# Mutating a minibinder against a DUF4286 family protein from Lacihabitans

Target: MLLENITFSVSKSNSAAFEAWIKGEIEDIRIWVEDIHSYKLLTEIDPESSNYSIQFTFSTKEQFDVFKQLHFDVLLSKAQNKFLGEILHFNTLLQKF

Starting binder: SKLIDKAKAIDKNQAVLYARGKPAIATLVRNDDGTVTVRVELDGRVREEVVPTVAQAFNRMFEFIEELLNA

Predicted structure:
Amino acid sequence: MLLENITFSVSKSNSAAFEAWIKGEIEDIRIWVEDIHSYKLLTEIDPESSNYSIQFTFSTKEQFDVFKQLHFDVLLSKAQNKFLGEILHFNTLLQKF
Amino acid sequence: SKLIDKAKAIDKNQAVLYARGKPAIATLVRNDDGTVTVRVELDGRVREEVVPTVAQAFNRMFEFIEELLNA
Repeated sequence: MLLENITFSVSKSNSAAFEAWIKGEIEDIRIWVEDIHSYKLLTEIDPESSNYSIQFTFSTKEQFDVFKQLHFDVLLSKAQNKFLGEILHFNTLLQKF
Repeated sequence: SKLIDKAKAIDKNQAVLYARGKPAIATLVRNDDGTVTVRVELDGRVREEVVPTVAQAFNRMFEFIEELLNA
């Protein structure tokens, strides 16, 4: 089992807009992925930002690679366009052991 | 080995997946009872099935593409 984690860091003034936006985006792509989980980080990394973890699961690397081309890269591009440099992201692909 | 060369979404329910250079059209639709209808068309041939879950739909789509390539 593979897990792709995206950590989004948004300015606190954009937290509500991001939460509403990402919920809609997730629902549009949910049929293409085995599972999606979304979390708001309770640990404060930076006092001026809110941080979120969005997690996608896949059975194989090829399934992840296809999903990345279909939706993941587009999702990241949309986030940058909507929040215009007030959002950062960091992606980590994990393998369950 | 890699089955899918590249993929592009058409809309939220439909995508083109290029399998060894051939375009496969995949359609995934959630039904009212929570099941998912998975349809793949390749070279004018179709495989379609209702599966219990979204997770199974994505896996089944890949199986259909491989079956149609090898038919």

All structures and outcomes here were computed, and none has been tested experimentally.

## Design 1: K6→N + A15→M

In the starting binder, strand residue K6 grazed target Q69, and A15 packed against target W32 and L70. Introduced together, the mutations produced a large loss in predicted binding. No reliable pose emerged, perhaps because methionine overfilled the space alanine had occupied.

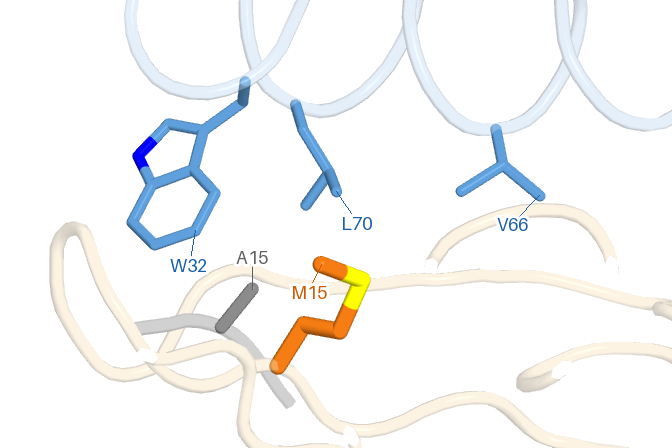
A15→M beside target W32, V66 and L70, with the old side chain gray, the new one orange and target residues blue. Only one of the repeated predictions is pictured each time, with dashes for its possible hydrogen bonds; some don't hold up in repeat predictions, and the text doesn't count them.

## Design 2: L3→F + N59→F

The backbone of binder L3, in a loop, hydrogen-bonded to target E62, while helix residue N59 bonded to target Q63. Predicted affinity after the mutations was essentially unchanged, and neither was kept. Neither phenylalanine made a lasting contact, suggesting that the original bonds were dispensable.

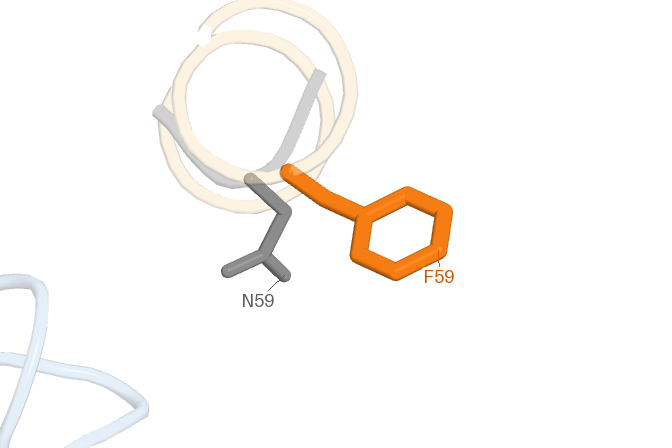
N59→F, with the old binder superimposed on the new pose and no target residue near enough to show.

## Design 3: L3→N + F62→Y

Binder L3 had its backbone bond to target E62, and binder F62 packed against target E62, Q63 and V66. With both mutated, binding was expected to be poorer. N3 made no stable contact, and Y62 bonded to the backbone of target E62 but lost target Q63. A new hydrogen bond may not repay disturbed packing.

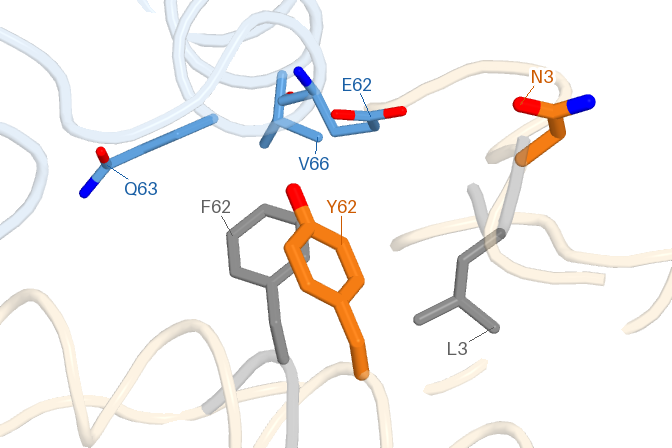
F62→Y and L3→N, shown with target E62, Q63 and V66.

## Design 4: A7→P + Q14→L

Binder A7 made a backbone hydrogen bond to target Q69 and packed on target L70, while binder Q14 brushed target W32. The pair caused a steep loss in predicted binding, leaving no dependable pose. Proline lacks a backbone NH and fits strands poorly, so it may have distorted this contact.

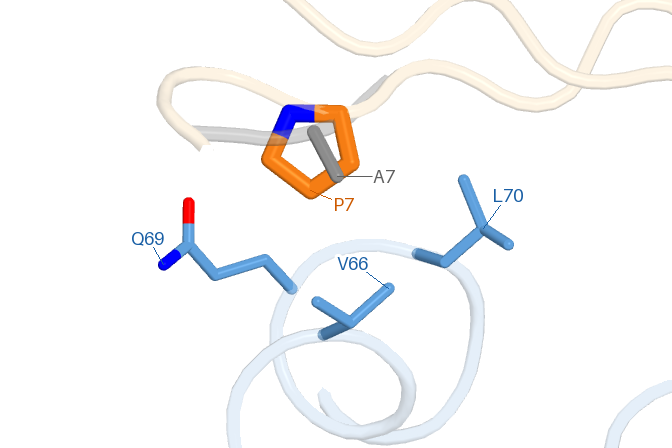
A7→P near target V66, Q69 and L70.

## Design 5: D5→S + N59→D

Binder D5 lay at the edge of target Q69, and binder N59 bonded to target Q63. Modelled affinity improved, and this design became the running best. S5 still only grazed the target, D59 had no stable partner, and binder A7 gained packing on target Q69. Removing the nearby charge may have let the strand settle, though neither mutation was tested alone.

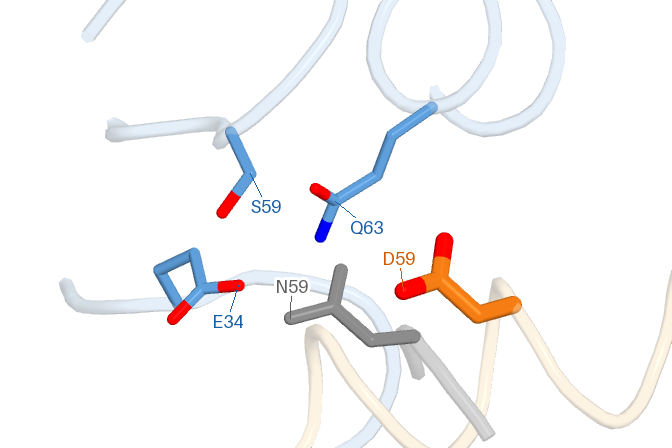
N59→D with target E34, S59 and Q63.

## Design 6: N13→L + V29→E

Binder loop residue N13 lightly touched target I31 and W32, and strand residue V29 skimmed target I31. With these mutations, binding was expected to be much poorer, and no convincing pose was found. Such faint contacts do not explain the loss; the original residues may have supported the binder's own fold.

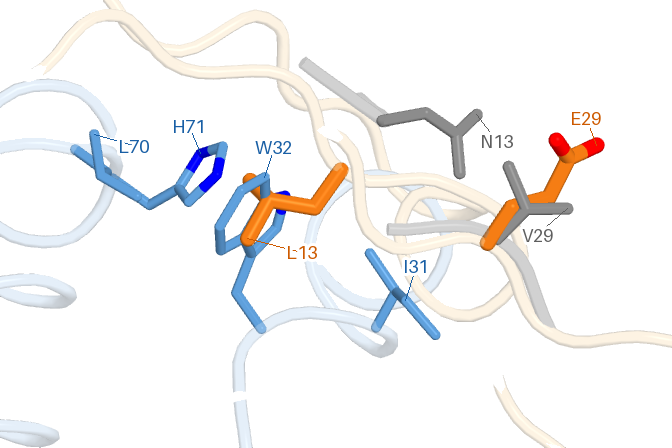
N13→L and V29→E superimposed on the earlier pose, with target I31, W32, L70 and H71.

## Design 7: V54→I + F58→Y

On the binder's helix, V54 packed against target I31 and V33, and F58 against target W32, Q63 and V66. Introduced into the running best, the mutations produced a large predicted gain, and both were carried forward.

I54 additionally reached target E34, and binder D59 now bonded to target Q63. Y58 retained its ring's packing and added a hydrogen bond to the backbone of target W32. Gaining a polar anchor without sacrificing packing plausibly helped, although the two mutations share the credit.

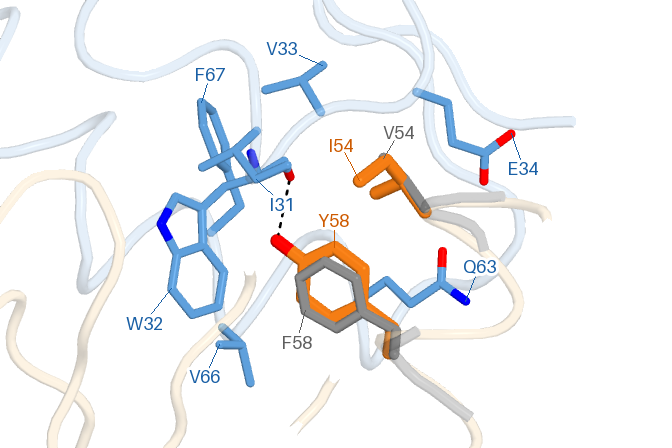
F58→Y and V54→I among target I31, W32, V33, E34, Q63 and V66.

## Design 8: A15→L + L28→D

Binder A15 rested on target W32 and L70, and binder L28, on another strand, also packed on that tryptophan. Predicted affinity fell sharply. The binder adopted a different pose, with L15 on target Q69 and L70 and binder D28 making no lasting contact. Crowding at position 15, or a charge replacing a hydrophobic partner, could have dislodged the tryptophan from the binder.

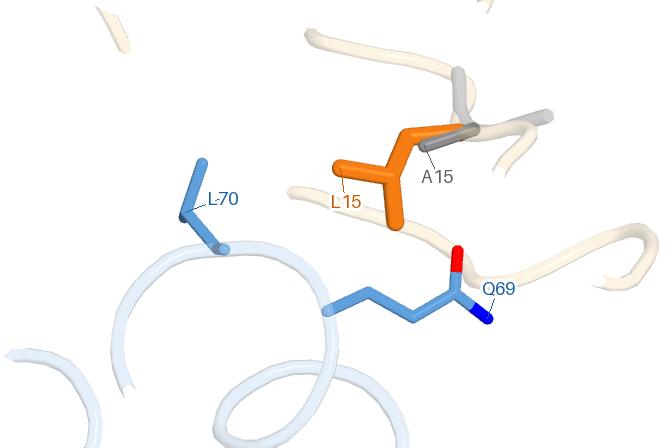
A15→L with target Q69 and L70, the old binder superimposed on the new pose.

## Design 9: V46→E + Y58→W

Binder V46 had no stable target contact, whereas binder Y58 bonded to the backbone of target W32 and packed on target W32, Q63 and V66. With both replaced, binding was expected to be comparable, so the running best stood.

E46 stayed out of contact. W58 preserved the bond and packing and reached target F67, but binder A55 and D59 lost their bonds to target Q63. The site apparently accepts either hydrogen-bonding aromatic, with gains and losses perhaps cancelling.

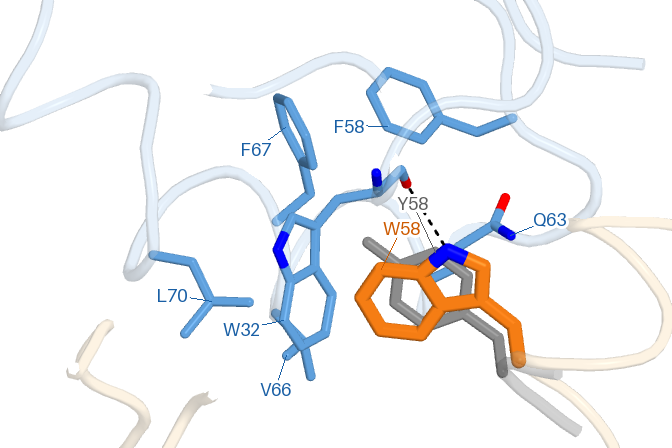
Y58→W with target W32, F58, Q63, V66, F67 and L70.

## Design 10: K6→F + A7→N

Binder K6 grazed target Q69, while binder A7 held that residue through its backbone and packed on it and target L70. The mutations brought a large loss in predicted binding. F6 remained peripheral and N7 added a bond to target Q69, but binder I4, I54 and A55 each lost a contact. The local gain may have shifted the wider interface.

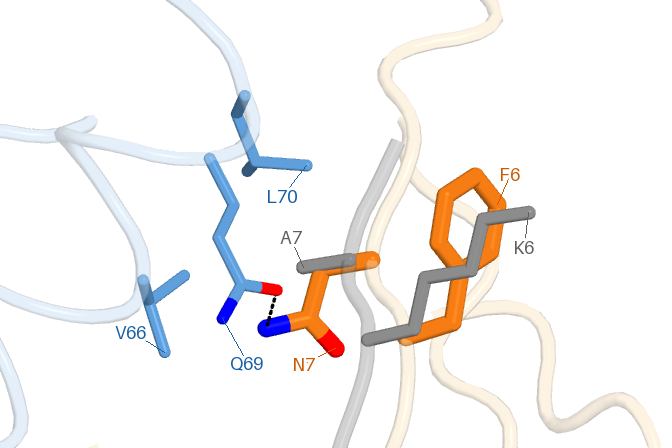
A7→N and K6→F with target V66, Q69 and L70.

## Design 11: I54→V + F62→N

Binder I54 covered target I31, V33 and E34, and binder F62 covered target E62, Q63 and V66. Modelled affinity was greatly reduced. V54 retained only target I31, N62 scarcely reached target E62, and binder Y58 lost its hold on target W32. Asparagine probably could not replace the broad ring that had supported the helix against the target.

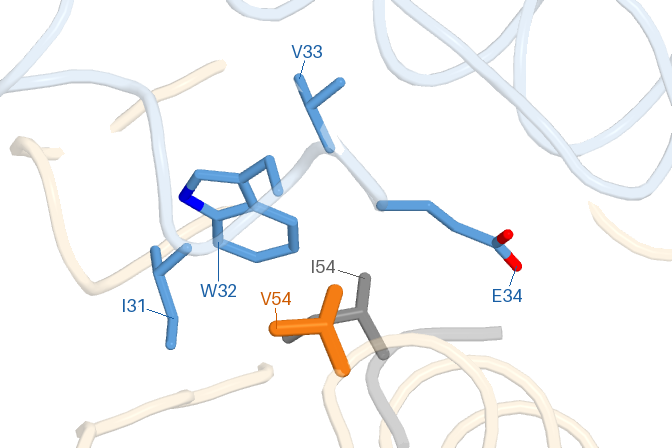
I54→V with target I31, W32, V33 and E34.

## Design 12: V36→I + I54→V

Binder strand residue V36 had no lasting target contact in the running best, and binder I54 packed on target I31, V33 and E34. With these mutations, binding was expected to be better, and both were kept.

I36 only brushed target I31, while V54 packed on target W32, V33 and E34. Binder A9, L28 and M61 gained packing on target L70, I31 and W32, respectively, suggesting a snugger overall fit. Valine's acceptability here points to F62→N as the likelier problem in design 11.

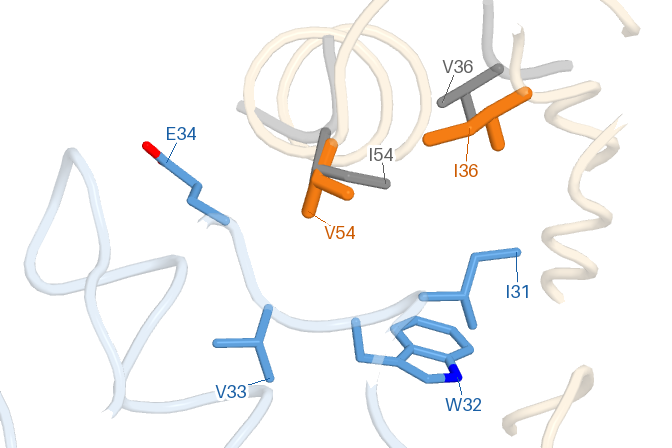
I54→V and V36→I with target I31, W32, V33 and E34.

## Design 13: A7→V + I36→L

Binder A7 bonded to target Q69 and packed on target Q69 and L70; binder I36 skimmed target I31. Introduced into the running best, the pair lowered predicted binding. V7 added target V66 and L36 packed on target I31, yet binder A9 lost target L70. Extra bulk may have lifted the strand.

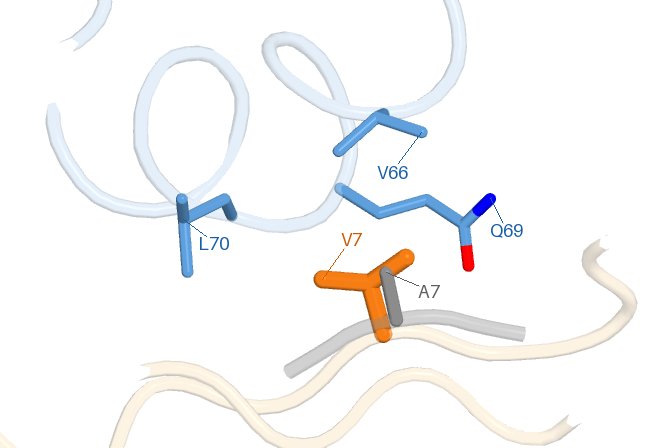
A7→V with target V66, Q69 and L70.

## Design 14: A7→R + R30→M

Binder A7 sat against target Q69 and L70, and binder R30 just reached target I31. Predicted affinity dropped steeply, with no trustworthy pose. Arginine was probably too long for a site where every replacement of alanine had accompanied a loss, though R30→M may have contributed.

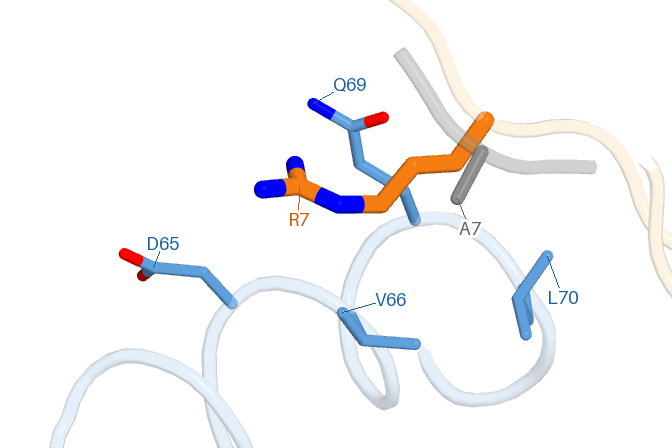
A7→R with target D65, V66, Q69 and L70.

## Design 15: A7→P + A9→E

Binder A7 and A9 both packed on target L70, with A7 also bonding to target Q69. After mutation, binding was expected to be far poorer. P7 lost the backbone bond, and E9 lay on target H71 instead. Binder K12 gained a salt bridge to target D28, which apparently could not offset the loosened strand and lost helix packing.

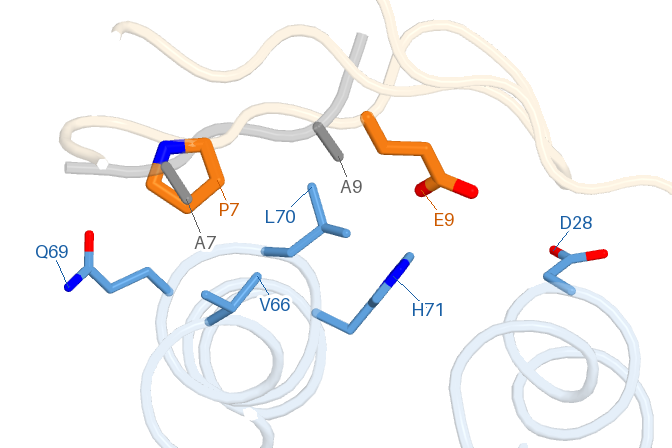
A7→P and A9→E with target D28, V66, Q69, L70 and H71.

## Design 16: K12→N + V54→F

Binder loop residue K12 packed on target D28 and made a backbone bond to target W32, while binder V54 packed on target W32, V33 and E34. The mutations produced a large predicted loss. Both new residues kept those contacts, but binder A55 and F62 lost target E34 and Q63, respectively. Phenylalanine may have wedged the helix away, and asparagine removed a positive charge beside the target's aspartate.

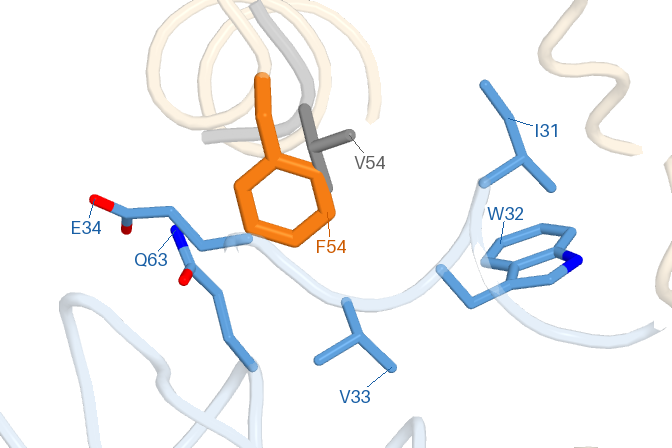
V54→F with target I31, W32, V33, E34 and Q63.

## Design 17: A9→R + K12→L

Binder A9 touched target L70, and binder K12 met target D28 and W32. Modelled affinity was much reduced. The contacts offer little explanation, since all survived and R9 added target H71. Losing lysine's charge near target D28 is one possibility, shared with design 16.

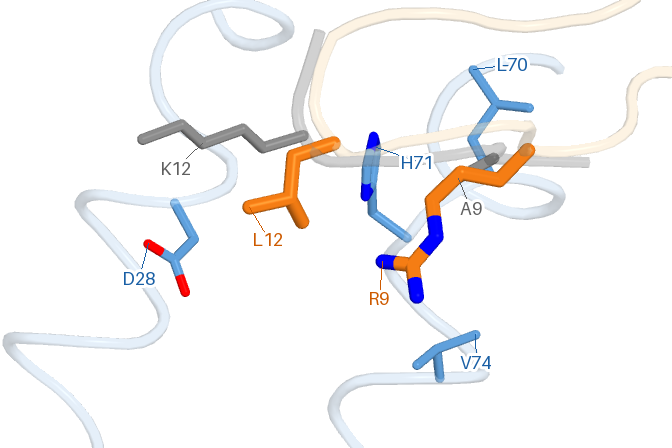
K12→L and A9→R with target D28, L70, H71 and V74.

## Design 18: A15→P + R30→W

Binder A15 packed on target W32 and L70, and binder R30 grazed target I31. With both changed, binding was expected to be far weaker, and no reliable pose remained. Proline may have disrupted the strand carrying this contact, although the bulky tryptophan could also be responsible.

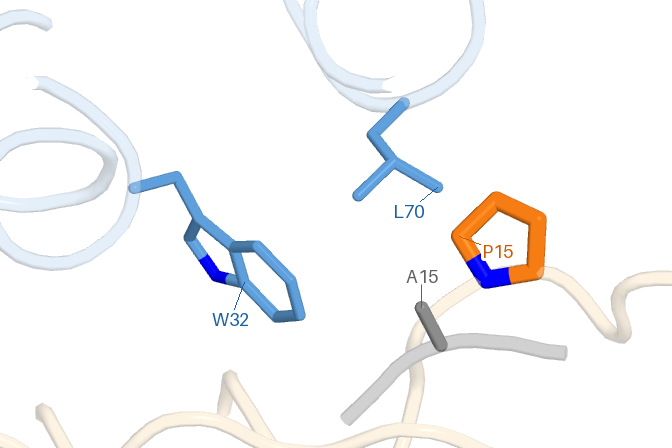
A15→P superimposed on the earlier pose, with target W32 and L70.

## The final design

Design 12 was the best overall, with a confidently modelled interface and far better predicted binding than the start. It carried D5→S + V36→I + F58→Y + N59→D, with position 54 back at valine.

Final binder: SKLISKAKAIDKNQAVLYARGKPAIATLVRNDDGTITVRVELDGRVREEVVPTVAQAYDRMFEFIEELLNA

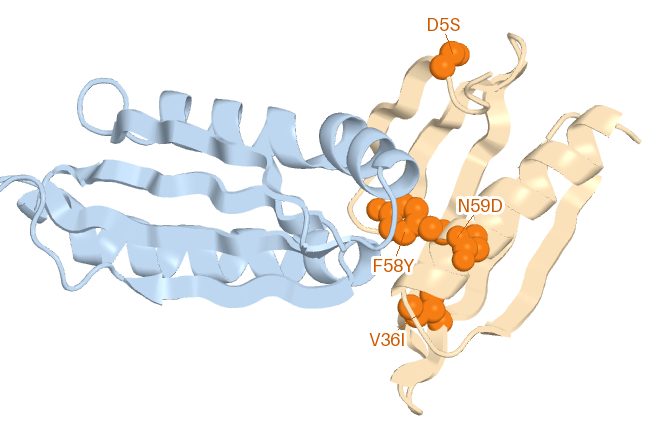
The whole complex, target pale blue and binder pale orange, with side chains that differ from the start as orange spheres.

## What this target wants from a binder

The predictions favor close packing around target W32 and along target Q63, V66, Q69 and L70. On the binder's helix, they favor an aromatic at 58 that can bond to the backbone of target W32 (tyrosine or tryptophan), phenylalanine at 62, and valine or isoleucine at 54. Binder L28 and M61 complete the hydrophobic cover of the target's tryptophan.

On the binder's strands, they favor alanine at 7, 9 and 15, preserving the backbone bond from 7 to target Q69. Lysine is preferred at binder position 12, near target D28.

They disfavor proline or larger side chains at those alanines, an acid at binder position 28, a large ring at 54 and a small polar residue at 62. Because mutations came in pairs, these preferences remain inferences. Added contacts often accompanied poorer predicted binding, so a new contact is best judged by what the rest of the interface retains.